The target is an AMP-binding enzyme C-terminal domain-containing protein from Botrytis.

Target sequence: MERIIAAHPEVAAVLFVGTRRPKGALLVELRNRSEDKDVFLESLWPLVEEENKPVPYIARITRYMILITDEAIPMARSVKGTIERRGTVRLYEQKLDVLSAVHA

Starting minibinder: SEEEEKERKIKKVKKAIKIVKRQIKELDEGVDWKEIIAKLLNYINPEGLYKKAFKILKKAAEKANKDPDAKKVVKKALNKIEKVLKKLLKELEQ

The predicted pose of the binder on its target:
Amino acid sequence: MERIIAAHPEVAAVLFVGTRRPKGALLVELRNRSEDKDVFLESLWPLVEEENKPVPYIARITRYMILITDEAIPMARSVKGTIERRGTVRLYEQKLDVLSAVHA
Amino acid sequence: SEEEEKERKIKKVKKAIKIVKRQIKELDEGVDWKEIIAKLLNYINPEGLYKKAFKILKKAAEKANKDPDAKKVVKKALNKIEKVLKKLLKELEQ
Repeated sequence: MERIIAAHPEVAAVLFVGTRRPKGALLVELRNRSEDKDVFLESLWPLVEEENKPVPYIARITRYMILITDEAIPMARSVKGTIERRGTVRLYEQKLDVLSAVHA
Repeated sequence: SEEEEKERKIKKVKKAIKIVKRQIKELDEGVDWKEIIAKLLNYINPEGLYKKAFKILKKAAEKANKDPDAKKVVKKALNKIEKVLKKLLKELEQ
């Protein structure tokens, strides 16, 4: 999922976050931080739908599980520039918790 | 500069207020309360300017999921968030 969604021209990085949560979430970082997030989500959704097709219904990502990172809070990265999952999840833990609450 | 940063914050808060007003209207029109909450997460953050508004949103999400009248819970929260953001805007414009 992450690799194919990352191919979107406006996506700088993407993480699927599902561990210890009722539903998975897709955390997306935009290349252009000034882009309208609603317009971006409409352009992203067809790619998410394609990635959902081989996934069992209960594990699929819905439109309400996608979070766009804040421009002031980029994803955590190692010295090499690789996305650090644990650090990124920690930065967005409170928003991810709200998403978990709506699906609990 | 500080003046440019202040104007950037004002612009962000004004947009957040417009989004909240739109979400109140969409909620009244029958849009799923879960979509309402999820969309707002893209515009308010748990730290910084939006700390109080985010706390209201989080509590609403937790309560609405367990309440048979989730729409009422969320609408009350959106009204509170709008008031908080309008107060924040006044403070920024001083």

All structures and binding outcomes here are predictions from modeled complexes, not measurements.

Is the binder's K15E, K39I, P46I variant predicted to bind more strongly than the start?

Result: No, it appears comparable, so the start remains the running best. Loop residue I46 trades proline's contact with target Q94 for packing on I73 and Y92 and a backbone hydrogen bond to D70. Binder N45 loses its hydrogen bonds, so gains and losses may cancel. E15 and I39 give up only marginal contacts.

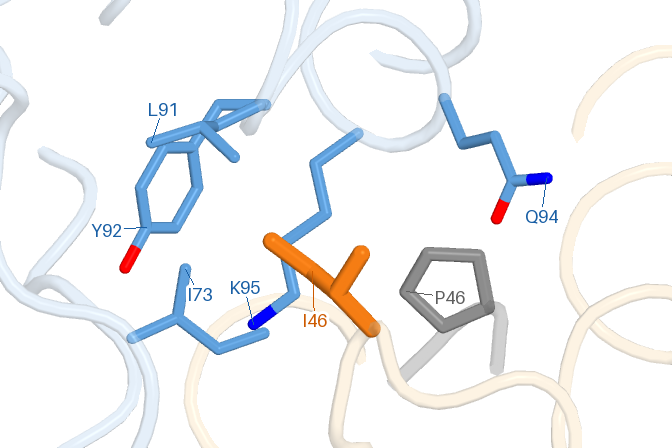
P46I near target I73, Y92 and K95, with the old side chain gray, the new one orange and target residues blue. Only one of the repeated predictions is pictured each time, with dashes for its possible hydrogen bonds; the text goes by what most predictions agree on, which may be fewer bonds.

Does K34R with K39R strengthen the binder's predicted hold?

Result: Yes, and this becomes the running best. In helix 2, R34 keeps lysine's packing on target V102, adds Y64 and hydrogen-bonds to the V102 backbone. Arginine's broad, donor-rich tip plausibly helps, though the mutations are not tested separately. R39, like K39, only grazes target D38.

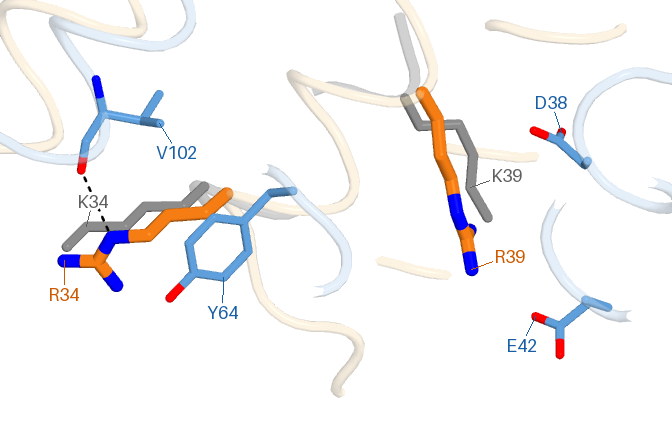
K34R and K39R with target D38, E42, Y64 and V102.

Is N45D with E62Y expected to enhance or reduce affinity?

Result: Expected to reduce it. The binder's loop residue N45 hydrogen-bonds to target D70 and K95. Aspartate forms a salt bridge with K95 but puts negative charge beside D70, a likely penalty. Y62 in helix 3 adds packing on target A101.

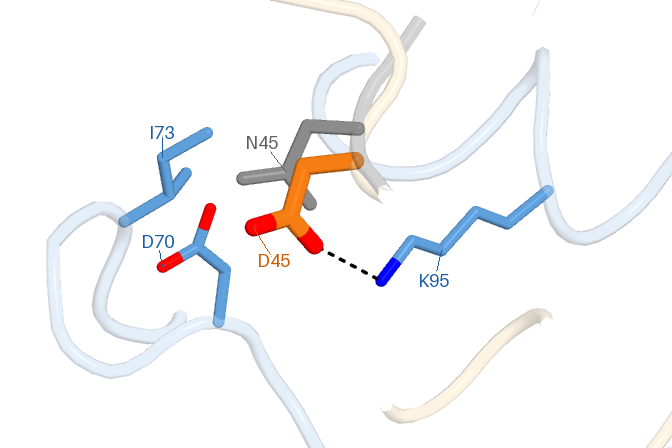
N45D with target D70, I73 and K95.

Is the I37Y, P46V variant predicted to bind more strongly?

Result: No, it appears weaker. Y37 in helix 2 extends its packing from target V102 to V98, and V46 shifts toward I73 and Y92. Lost polar contacts may outweigh this: binder R22 parts from target D38, and N45 stops hydrogen-bonding to D70.

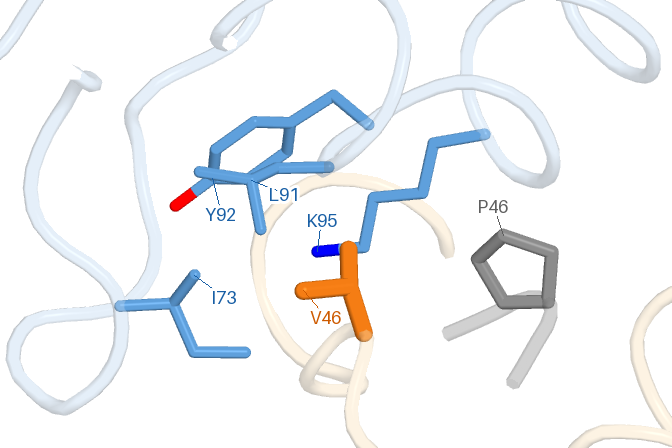
P46V near target I73, Y92 and K95, with the old binder laid onto the new pose.

Does E35M with N65F strengthen the modeled binding?

Result: No, it stays roughly where it was. M35 in helix 2 gives up a salt bridge to target R63 while adding packing on Y64. F65 in helix 3 exchanges hydrogen bonds to the target backbone for packing on H103. The trades seem to balance.

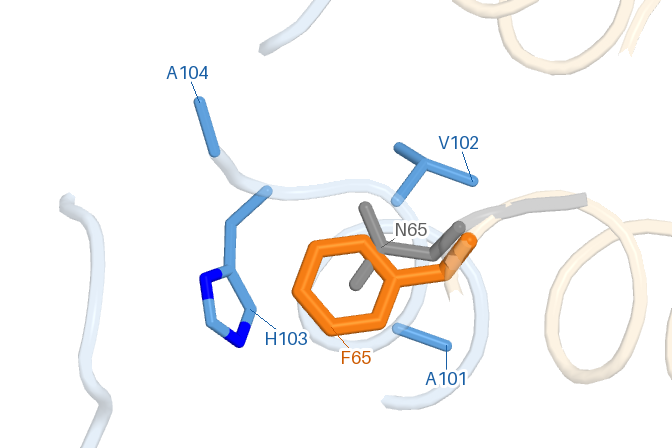
N65F beside target residues A101 through A104.

Are N42Y, A61G and N65R together expected to enhance or reduce affinity?

Result: Expected to enhance it, and all are carried forward. Y42 in helix 2 packs on target K37, L67 and I68, where asparagine packed only on I68, and its hydrogen bond to the strand backbone moves from I68 to I66. Tyrosine offers both a broad ring and a hydroxyl, which may explain the gain, though it is not isolated. G61 has little contact, and R65 loses asparagine's hydrogen bonds.

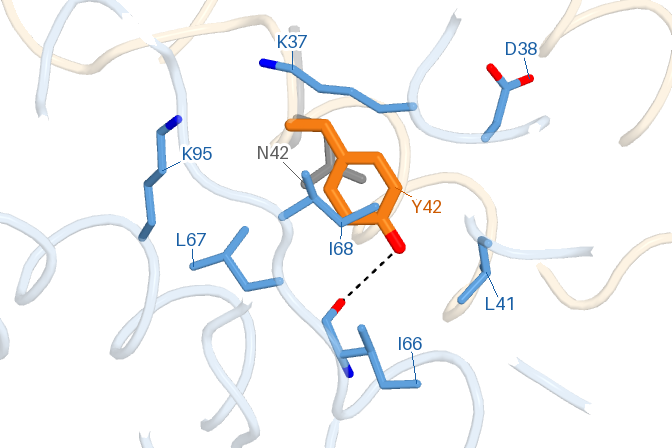
N42Y with target K37, I66, L67 and I68.

Is the K15Q, I19V, N45L variant predicted to bind more strongly?

Result: No, it appears far weaker. In helix 1, Q15 loses a salt bridge to target D36, and V19 loses faint contacts. L45 rests against target D70, but its hydrocarbon side chain cannot hydrogen-bond to D70 or K95, probably leaving those charges poorly satisfied.

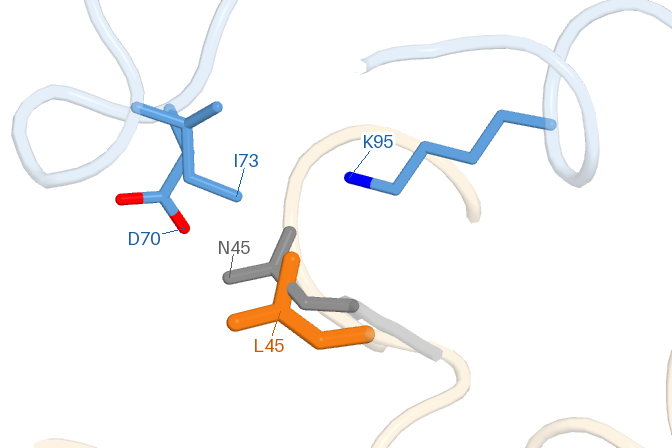
N45L beside target D70, I73 and K95.

Does I19V with Y42N strengthen the predicted hold?

Result: No, binding gets weaker. N42 regains its bond to the target I68 backbone but loses the I66 bond and the packing on K37 and L67. Since binder I19 hardly reaches the target, the missing ring is the likelier cause.

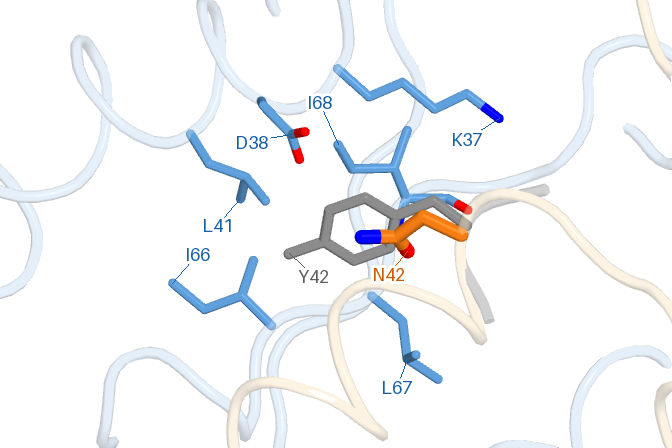
Y42N with target K37, I66, L67 and I68.

Is A38S with N45L expected to enhance or reduce affinity?

Result: Expected to reduce it greatly. S38 in helix 2 packs on target Y64 just as alanine does. L45 again forfeits the bonds to target D70 and K95, making it the main suspect.

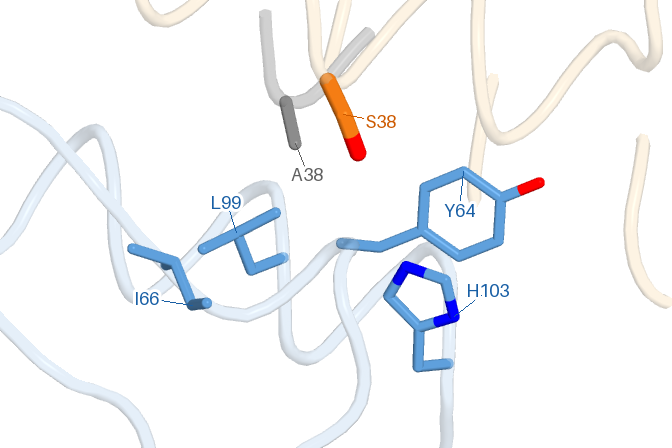
A38S with target Y64, I66, L99 and H103.

Is the Y42N, N45L variant predicted to bind more strongly?

Result: No, it appears far weaker. N42 loses tyrosine's packing, and L45 loses asparagine's hydrogen bonds. The drop exceeds that of the earlier Y42N variant, again pointing to position 45.

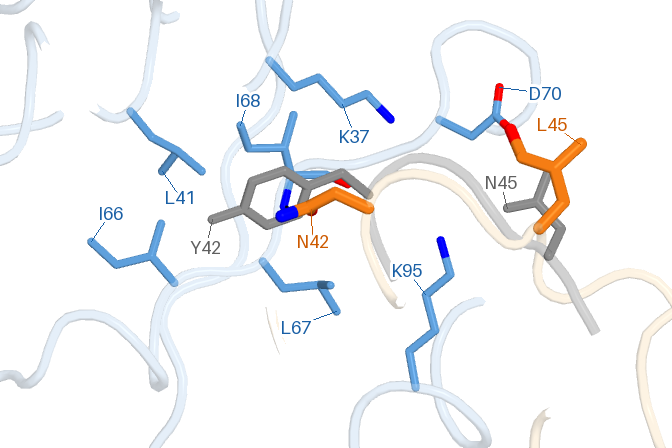
Y42N and N45L with target K37, L67, I68, D70 and K95.

Does N45L with K51R strengthen the modeled binding?

Result: No, it gets much weaker. L45 has no stable target contact here, and position 51 in helix 3 has none before or after. This is the clearest evidence against leucine at 45.

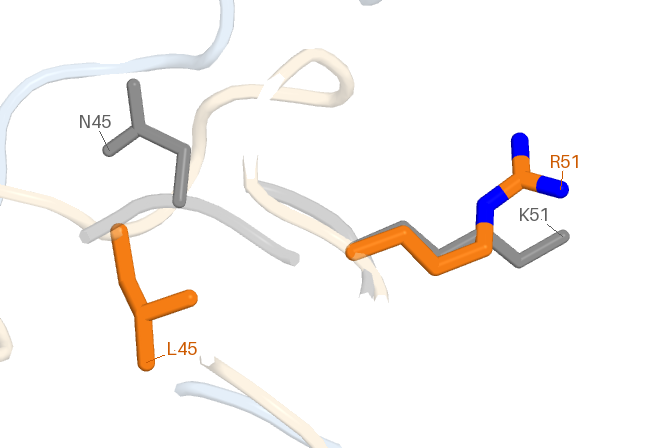
N45L and K51R, with the old binder laid onto the new pose and no target residue close enough to draw.

Is Y42S with R65N expected to enhance or reduce affinity?

Result: Expected to reduce it. S42 hydrogen-bonds to the target I68 backbone but seems too small to cover K37 and L67. N65 recovers a bond to the target A101 backbone, apparently without compensating.

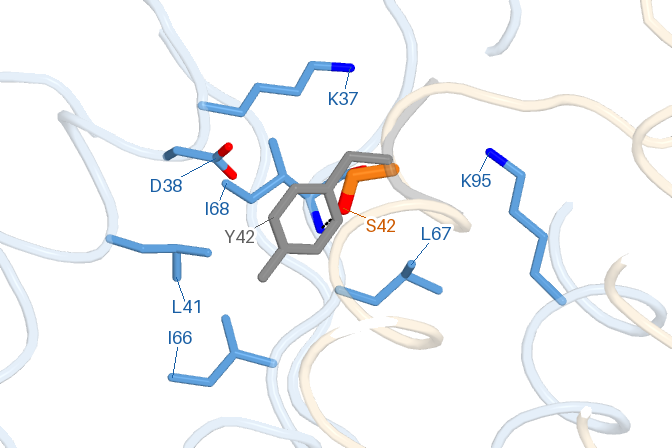
Y42S with target K37, I66, L67 and I68.

Is the L41Q, Y42L variant predicted to bind more strongly?

Result: No, it appears weaker. L42 preserves tyrosine's packing partners but cannot hydrogen-bond to target I66. Its neighbor Q41 gains contact with target L67 and a bond to the K95 backbone, but leaves L99 and brings a polar group into a largely hydrophobic patch. Either mutation could be responsible.

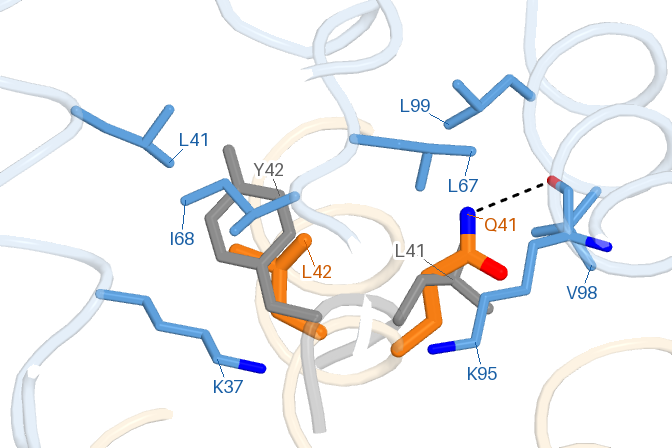
L41Q and Y42L with target K37, L67, I68, K95, V98 and L99.

Does E26L with A38S strengthen the predicted hold?

Result: Yes, and this becomes the running best. L26 in helix 1 makes no lasting contact but removes a negative charge near target D38. S38 now hydrogen-bonds to the target Y64 backbone, which it does not do alongside N45L, and binder R39 gains a salt bridge to D38. Reduced repulsion and the new bonds may both contribute.

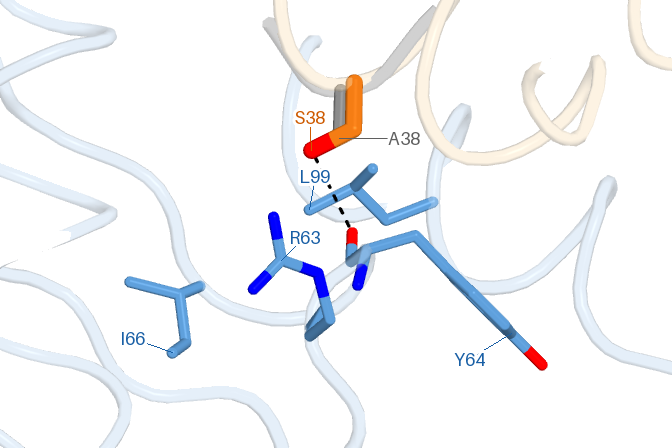
A38S with target R63, Y64, I66 and L99.

Is Y42L with N45L expected to enhance or reduce affinity?

Result: Expected to reduce it sharply. L42 loses contact with the target's I66–I68 strand, and L45 loses the bonds to D70 and K95. Both leucines remove polar links that their packing seems unable to replace.

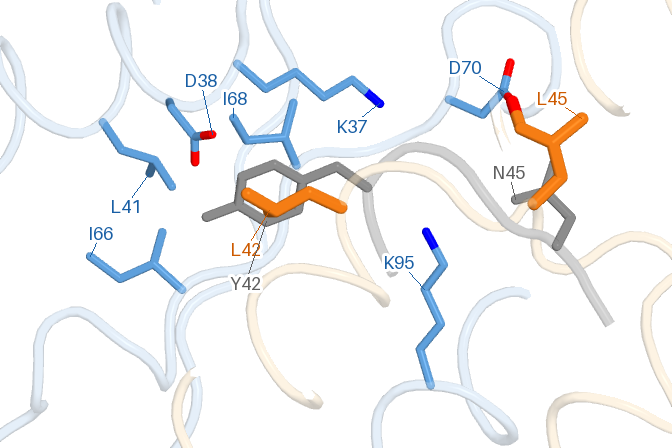
Y42L and N45L with target K37, I66, I68, D70 and K95.

Is the I44N, E47D, R65K variant predicted to bind more strongly?

Result: No, it appears far weaker. In the loop, the shorter D47 loses glutamate's hydrogen bond to target Q94, and N44 gains a backbone bond to K95 while N45 loses its own bond to K95. K65 adds bonds to the target A101 and H103 backbones. A disturbed loop is plausible, but the contacts do not fully explain so large a drop.

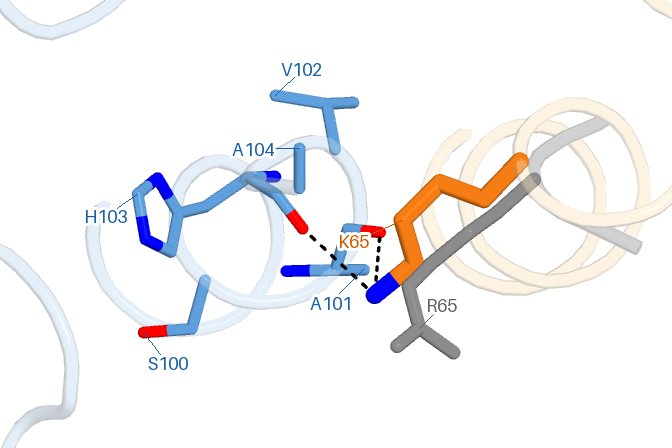
R65K beside target residues S100 through A104.

The best design carries E26L, K34R, A38S, K39R, N42Y, A61G and N65R, and is predicted to bind far better than the start.

Final sequence: SEEEEKERKIKKVKKAIKIVKRQIKLLDEGVDWREIISRLLYYINPEGLYKKAFKILKKAGEKARKDPDAKKVVKKALNKIEKVLKKLLKELEQ

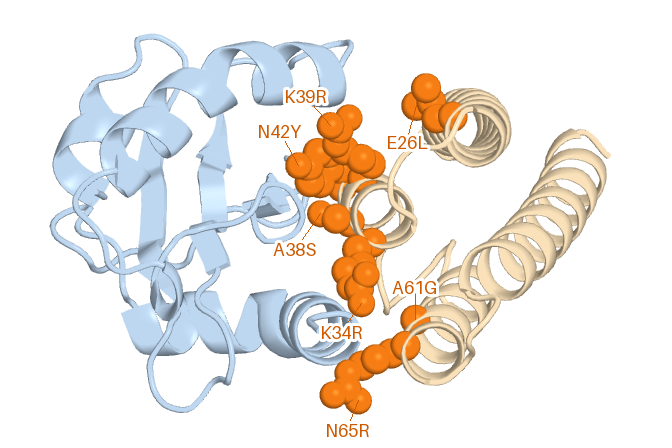
The final complex, with the target pale blue, the binder pale orange and side chains that differ from the start as orange spheres.

The predictions favor an interface carried by helix 2 and the following loop. Binder position 42 does best with tyrosine, which covers target K37, L67 and I68 and hydrogen-bonds to the I66 backbone. Position 45 favors asparagine, a neutral polar partner for both D70 and K95. Binder W33, I37, L41 and F54 supply hydrophobic packing along the target's K95–V102 stretch.

With less certainty, the models favor arginine at 34 and serine at 38 near target Y64, and R22 and R39 facing the target's acidic residues. They argue against leucine at 45 above all, and also against smaller residues at 42 and negative charge beside target D38 or D70.